# Shaping a nanobody against an actinomycete carbohydrate-binding protein

The starting design is a 114-residue nanobody, modelled against a patch of strands and loops on a carbohydrate-binding protein from Actinomycetes.

Target sequence: MSTEVTTDEGGGQNVTGIGDGDVLRFDDVDFGATPLTQMIVRVASGAQGGESGIISVRLDSPTGPVVGDLAVASTGGWQSWRTVPGNLRATTGVHTVYVTFASGQPRDFVNLNWVTFGR

Starting design: DVQLQESGGGLVQAGGSLRLSCAASGSDLNFLIVGWWRQAPGKEREFVARIIGGVDIALADSVKGRFTISIDSAENTLALQMNRLKPEDTAVYYCFALNSGSYWGQGTQVTVSS

Every structure and binding effect here comes from computation rather than experiment. Residues are numbered sequentially along each chain, not by an antibody scheme.

Two aliphatic side chains from the binder's CDR loops sit at the centre. Ile33 in CDR1 rests on target Ser52, Gly53 and Ile54, while Leu98 in CDR3 covers target Gly53, Ile54, Ala102 and Ser103. Nearby, binder Phe96 meets target Gly104. The binder's framework also takes part: Trp37 lies against target Gln105, Phe47 covers target Gly49 and Gly50, and Glu44 forms a salt bridge with target Arg107.

Each step mutates the working design, the best so far, and is judged against it.

## Step 1: Arginine in place of Gly101

Q: What happens with arginine in place of Gly101 in CDR3?

A: Predicted affinity increases, and Arg101 joins the working design. Neither residue holds a steady contact with the target, so the contacts do not explain the gain.

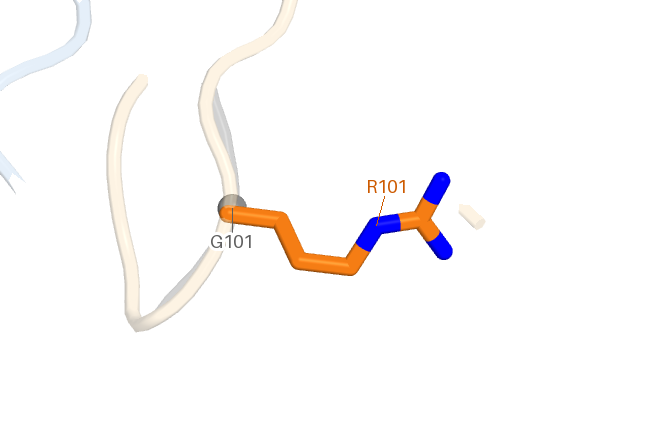
Arginine (orange) in place of Gly101 (gray), with no target residue (blue in other close-ups) near enough to draw. Here and below, any dashes link polar atoms that lie close in one sampled model; a bond that most other predictions lack is treated as absent in the text.

## Step 2: Leucine in place of Ile33

Q: How does leucine fare in place of its isomer Ile33 in CDR1?

A: It ranks far lower, so Ile33 stays. Isoleucine lies against target Ser52, Gly53 and Ile54, whereas the variant cannot be placed reliably. Leucine branches one carbon farther from the backbone, which suggests that shape matters here as well as hydrophobicity.

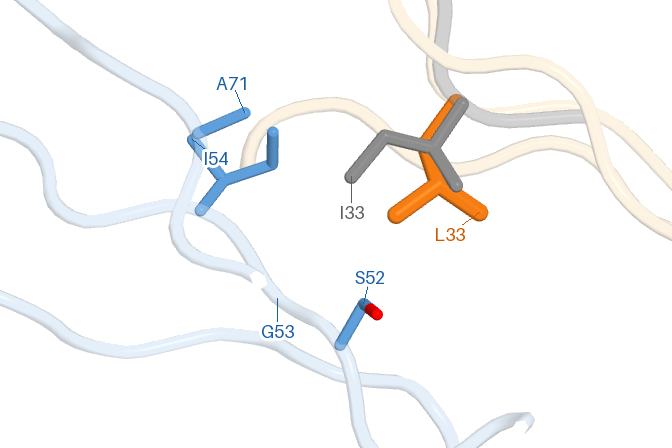
Leucine in place of Ile33, with target Ser52, Gly53, Ile54 and Ala71.

## Step 3: Lysine in place of Leu32

Q: What does lysine in place of Leu32 do in CDR1?

A: The design ranks higher, and Lys32 is kept. Leucine has no lasting target contact, but lysine lies along target Ile54 and Asp69 and forms a salt bridge with the aspartate. Its hydrocarbon stem and positive tip probably suit this pairing of a nonpolar residue and an acid.

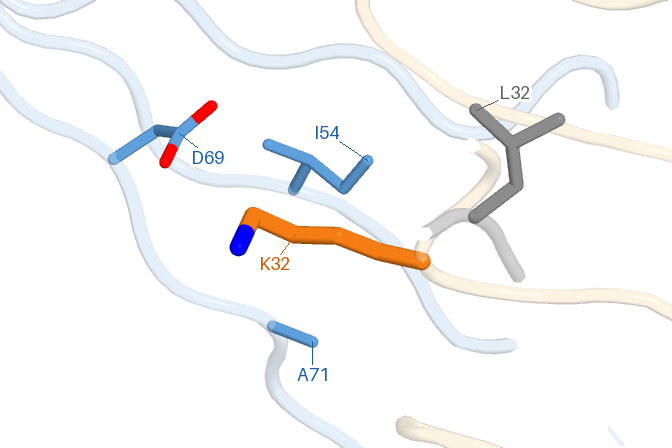
Lysine in place of Leu32, with target Ile54, Asp69 and Ala71.

## Step 4: Phenylalanine in place of Leu98

Q: How does CDR3 respond to phenylalanine in place of Leu98?

A: Predicted affinity decreases sharply, and Leu98 remains. Leucine fits against target Gly53, Ile54, Ala102 and Ser103, while the variant has no dependable binding arrangement. A rigid aromatic ring may be too bulky for that spot.

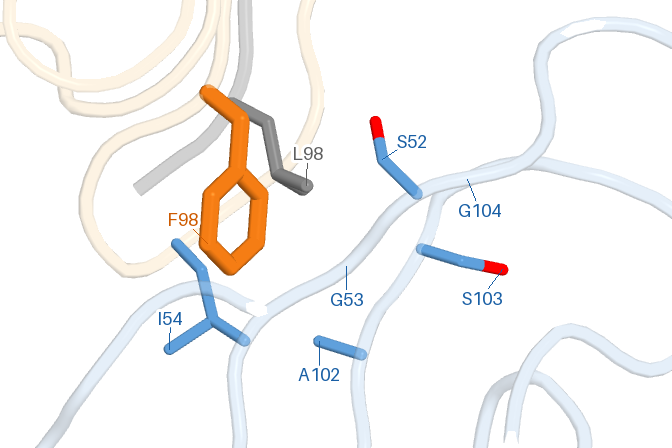
Phenylalanine in place of Leu98, laid onto the earlier design's pose, with target Gly53, Ile54, Ala102 and Ser103.

## Step 5: Asparagine in place of Lys32, glutamine in place of Ile33

Q: What follows from asparagine in place of Lys32 together with glutamine in place of Ile33?

A: The pair ranks far lower and is dropped. In the working design, Lys32 pairs with target Asp69, and Ile33 contacts target Ser52, Gly53 and Ala71. With two neutral amides in CDR1, the binder's placement becomes uncertain. Lost charge, lost nonpolar packing or both could be responsible.

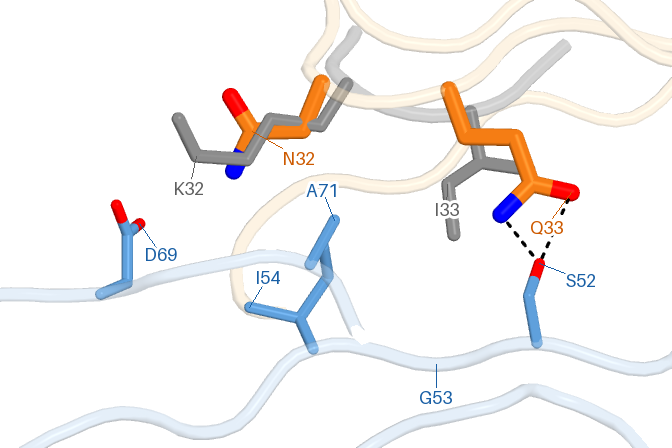
Asparagine in place of Lys32 and glutamine in place of Ile33, with target Ser52, Gly53, Ile54, Asp69 and Ala71.

## Step 6: Proline in place of Ile52, glutamine in place of Leu98

Q: What about proline in place of Ile52 in CDR2, with glutamine in place of Leu98 in CDR3?

A: Predicted affinity decreases greatly, so neither is kept. Binder Ile52 grazes target Ser52, Ala71 and Ala73, while proline makes no steady contact. Gln98 keeps leucine's packing against target Ile54 and trades the rest for hydrogen bonds to target Ser52 and the backbones of Ser52 and Ser103.

Elsewhere, binder Arg50 gains a hydrogen bond to the backbone of target Gly50, binder Ser102 bonds to the backbones of target Ser103 and Gly104, and binder Ile33 leaves target Gly53. New hydrogen bonds need not repay lost packing, perhaps because polar groups must first give up water. Neither mutation can be blamed alone.

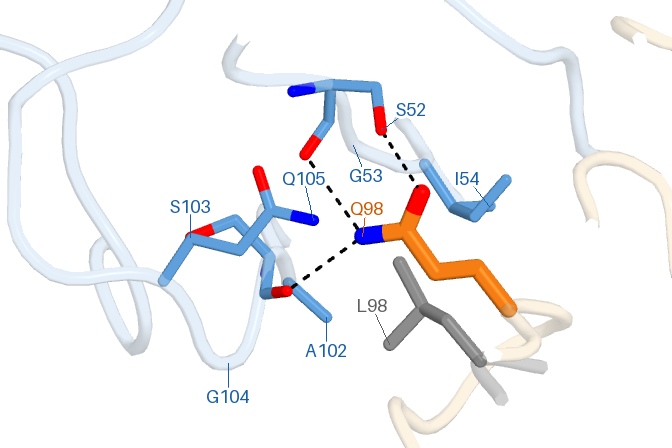
Glutamine in place of Leu98, with target Ser52, Ile54, Ser103 and their neighbours.

## Step 7: Valine in place of Leu98

Q: Where does valine in place of Leu98 rank?

A: Far lower, and leucine stays. No convincing complex emerges for the variant. Valine is nonpolar but a carbon shorter, so it may fail to span target Ile54 and Ala102 as leucine does.

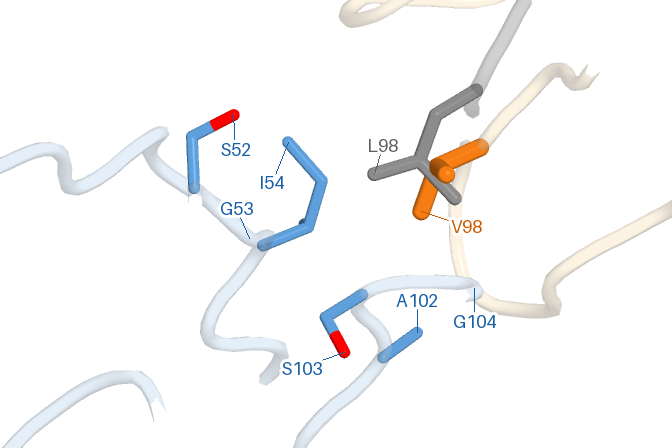
Valine in place of Leu98, with target Gly53, Ile54, Ala102 and Ser103.

## Step 8: Threonine in place of Ser100

Q: What is the effect of threonine in place of Ser100 in CDR3?

A: Predicted affinity is about unchanged, and Ser100 stays. Serine brushes target Arg58 and Ala102, whereas threonine, with its extra methyl group, rests on target Val66. The salt bridge from binder Glu44 to target Arg107, seen at the start, also reappears, without a clear net benefit.

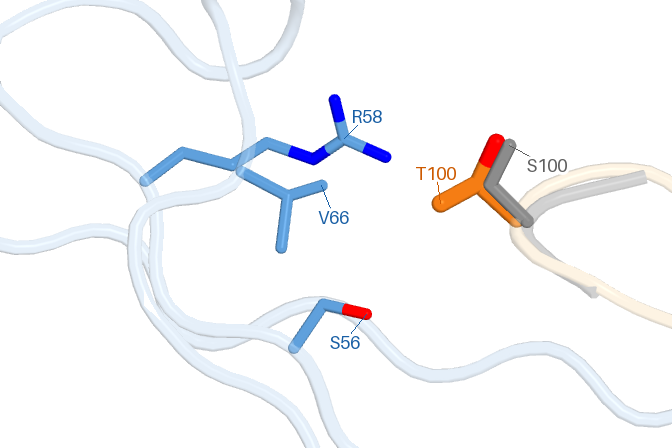
Threonine in place of Ser100, with target Ser56, Arg58 and Val66.

## Step 9: Threonine in place of Leu29, asparagine in place of Gly53

Q: How does the binder do with threonine in place of Leu29 in CDR1 and asparagine in place of Gly53 in CDR2?

A: It ranks higher, and both mutations are carried forward. Neither position contacts the target steadily, before or after. Elsewhere, binder Glu44 regains its salt bridge with target Arg107, binder Phe96 meets target Gln105, and binder Trp104 hydrogen-bonds to the backbone of target Gly104. The effect may be an indirect shift in how the binder sits, and the credit cannot be divided.

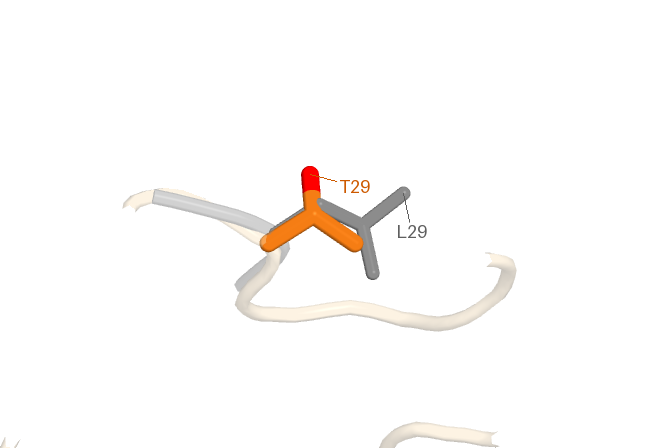
Threonine in place of Leu29, with no target residue near enough to draw.

## Step 10: Phenylalanine in place of Leu98

Q: In this updated working design, what comes of phenylalanine in place of Leu98?

A: Predicted affinity again decreases steeply, and Leu98 is retained. Leucine's fit against target Gly53, Ile54, Ala102 and Ser103 gives way to an uncertain placement. The repeat suggests a local problem with the ring.

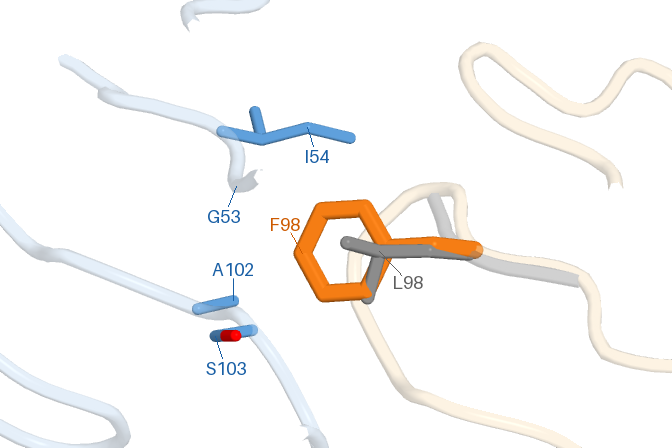
Phenylalanine in place of Leu98, overlaid on the earlier design's pose, with target Gly53, Ile54, Ala102 and Ser103.

## Step 11: Histidine in place of Leu98

Q: How does a smaller ring, histidine in place of Leu98, compare?

A: It ranks far below the working design and is discarded. The model finds no trustworthy position for this binder. Histidine is flat and polar, probably a poor match for the nonpolar side chains of target Ile54 and Ala102 that leucine covers.

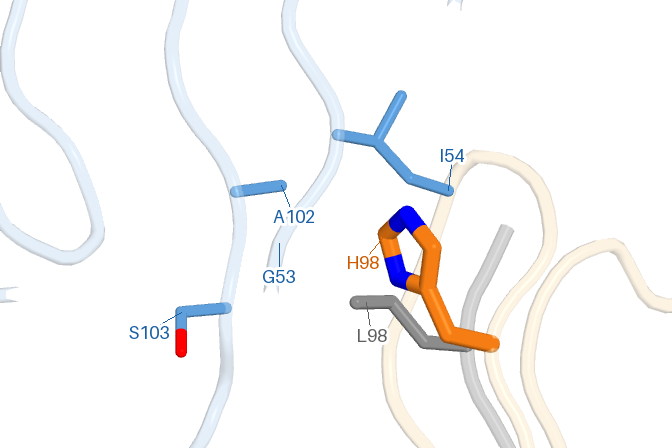
Histidine in place of Leu98, overlaid on the earlier design's pose, with target Gly53, Ile54, Ala102 and Ser103.

## Step 12: Lysine in place of Arg50

Q: What happens in CDR2 with lysine in place of Arg50?

A: Predicted affinity decreases by a wide margin, so Arg50 stays. Arginine only skims target Ser52 and Ala73. Lysine hydrogen-bonds to target Ser52 and the backbone of target Gly50, but binder Phe96 loses target Gln105. The contacts do not readily explain so large a drop, though positive charge alone seems insufficient.

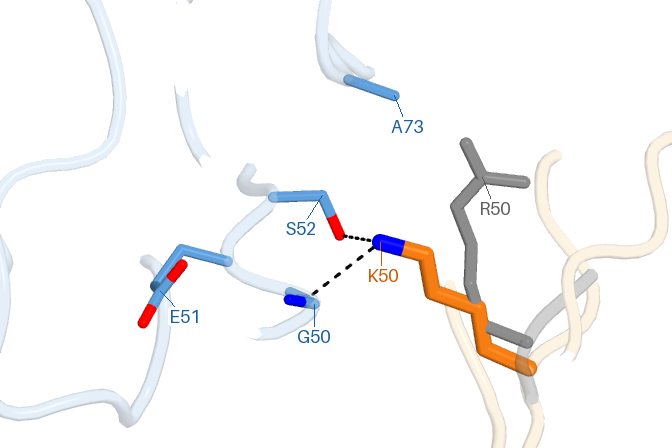
Lysine in place of Arg50, with target Gly50, Glu51, Ser52 and Ala73.

## Step 13: Leucine in place of Lys32, threonine in place of Val55

Q: What results from leucine in place of Lys32 in CDR1, plus threonine in place of Val55 in CDR2?

A: The design ranks lower, and neither is adopted. Leucine keeps lysine's contacts with target Ile54 and Leu70 but loses Asp69 and the salt bridge. Binder position 55 has no steady contact either way. The contacts gained in step 9 by binder Glu44, Phe96 and Trp104 also vanish. The missing charge is a plausible cause, in line with step 3, but Thr55 may contribute.

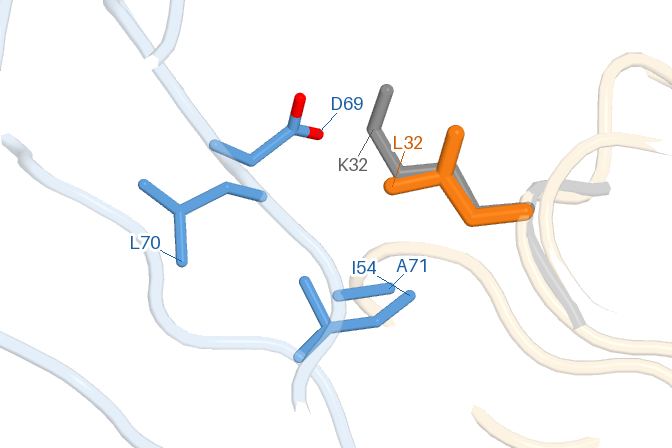
Leucine in place of Lys32, with target Ile54, Asp69, Leu70 and Ala71.

## Step 14: Isoleucine in place of Leu98

Q: How does isoleucine in place of Leu98 fare?

A: It ranks about level, so Leu98 stays. Isoleucine still covers target Ile54, Ala102 and Ser103, though not Gly53. Binder Trp37 gains target Glu51 and binder Trp104 settles against target Gly104 and Gln105, while binder Phe96 loses that glutamine. The site appears to accept an aliphatic side chain of leucine's size with either branching.

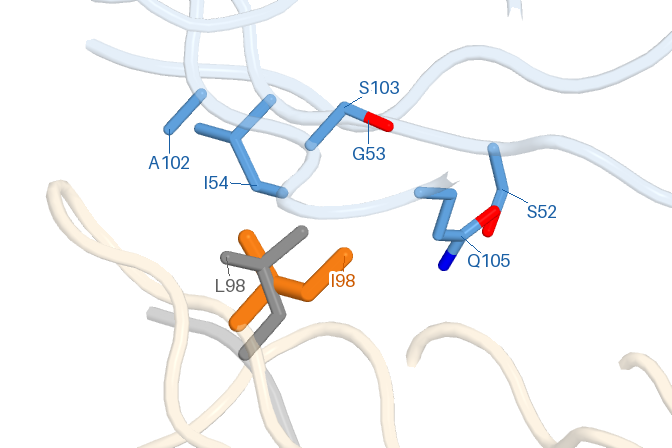
Isoleucine in place of Leu98, with target Gly53, Ile54, Ala102, Ser103 and Gln105.

## Step 15: Leucine in place of Ser100

Q: What does leucine in place of Ser100 do?

A: Predicted affinity holds roughly steady, and serine remains. Like threonine, leucine exchanges faint contacts with target Arg58 and Ala102 for packing against Val66. Binder Trp37 gains target Glu51, while binder Lys32 loses target Leu70. Reaching target Val66 seems to add little overall.

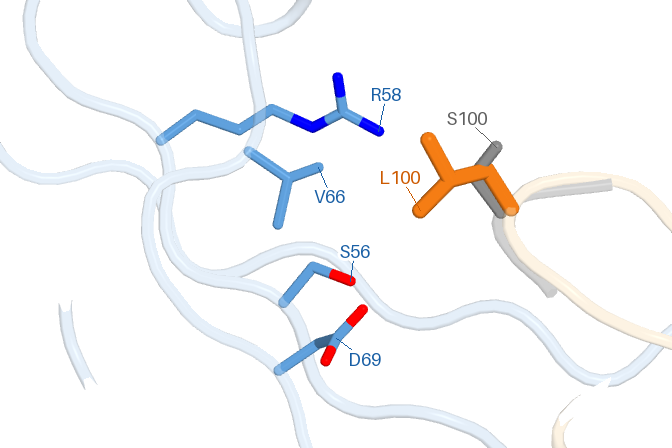
Leucine in place of Ser100, with target Ser56, Arg58, Val66 and Asp69.

## Step 16: Threonine in place of Ile52

Q: Where does threonine in place of Ile52 in CDR2 leave the design?

A: It ranks far lower, and Ile52 is kept. Of isoleucine's light contacts with target Ser52, Ala71 and Ala73, threonine retains only Ala71, and binder Phe96 loses target Gln105. Isoleucine's nonpolar bulk may support the binder's loops, since such slight contacts hardly explain the drop.

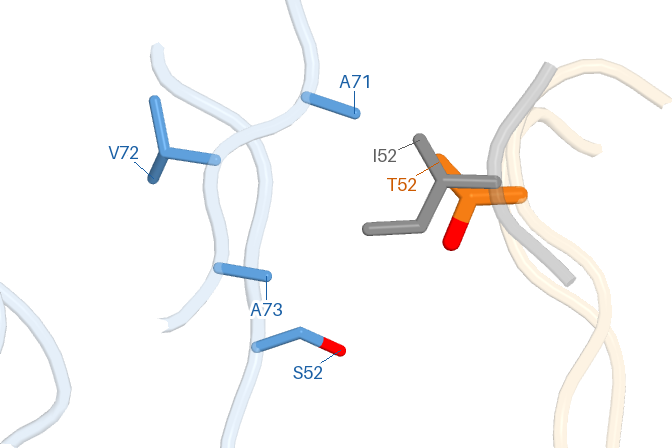
Threonine in place of Ile52, with target Ser52, Ala71, Val72 and Ala73.

## Step 17: Leucine in place of Ile33

Q: With Lys32 now beside it, how does leucine in place of Ile33 perform?

A: Predicted affinity decreases sharply, as before, and isoleucine stays. This time the complex can be modelled: leucine keeps target Ser52 but loses Gly53 and Ala71, and binder Phe96 parts from target Gln105. Isoleucine's branch near the backbone probably fits this surface more closely.

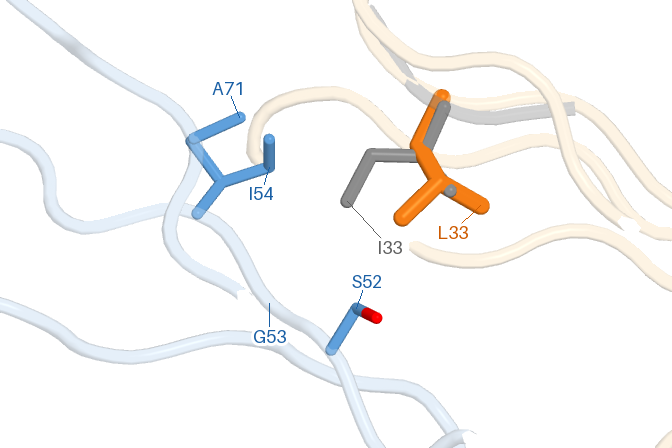
Leucine in place of Ile33, with target Ser52, Gly53, Ile54 and Ala71.

## Step 18: Histidine in place of Ile33

Q: What is the effect of histidine in place of Ile33?

A: The variant ranks far lower and is set aside. It has no reliable binding geometry. A polar ring seems unable to reproduce isoleucine's fit against target Ser52, Gly53 and Ala71.

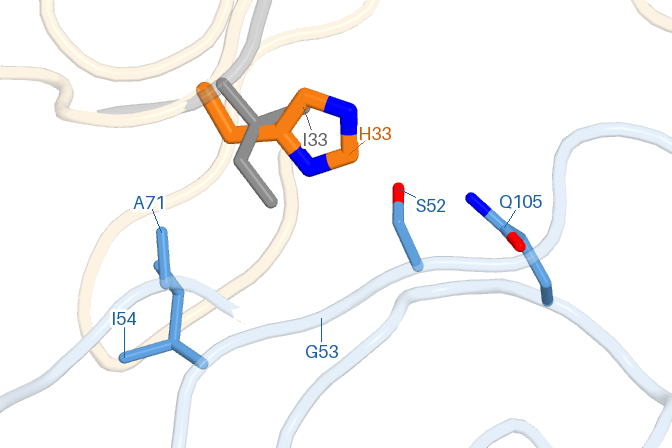
Histidine in place of Ile33, with target Ser52, Gly53, Ile54, Ala71 and Gln105.

## The resulting design

The best design is the one from step 9, with threonine in place of Leu29, lysine in place of Leu32, asparagine in place of Gly53 and arginine in place of Gly101. It ranks far higher than the start, and its interface is predicted with confidence.

Final design: DVQLQESGGGLVQAGGSLRLSCAASGSDTNFKIVGWWRQAPGKEREFVARIINGVDIALADSVKGRFTISIDSAENTLALQMNRLKPEDTAVYYCFALNSRSYWGQGTQVTVSS

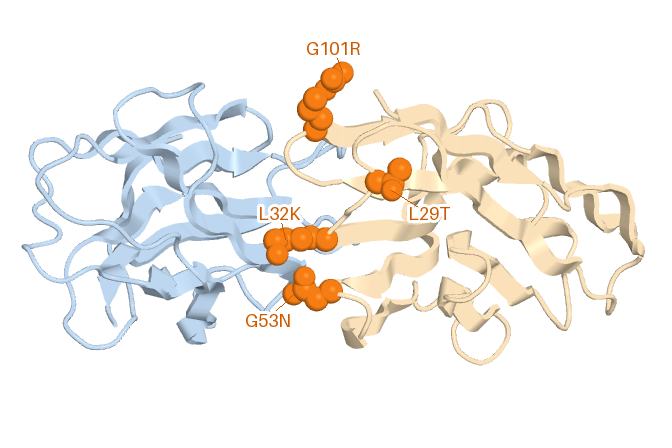
The final complex, with the target pale blue, the binder pale orange and side chains that differ from the start as orange spheres.

## What this target wants from a binder

The predictions favor a closely fitted aliphatic centre over target Ser52 to Ile54, Ala71 and Ala102. That means isoleucine at binder position 33, where even leucine ranks far lower, and leucine or isoleucine at 98. Beside this centre, they favor lysine at binder position 32, pairing with target Asp69.

Around it, the best model sets binder Trp37, Phe47, Phe96 and Trp104 against the target loops at Gly49 to Gly50 and Gly104 to Pro106, and pairs binder Glu44 with target Arg107, although no step tests these residues directly. The predictions also favor keeping binder Arg50 and Ile52 despite their light contacts, along with Arg101 and the Thr29 and Asn53 pair, which have no steady contact. Binder position 100 accepts serine, threonine or leucine about equally.

The changes to avoid, by these predictions, are rings or polar side chains at binder positions 33 and 98, a shorter side chain at 98, and trading central nonpolar packing for extra hydrogen bonds.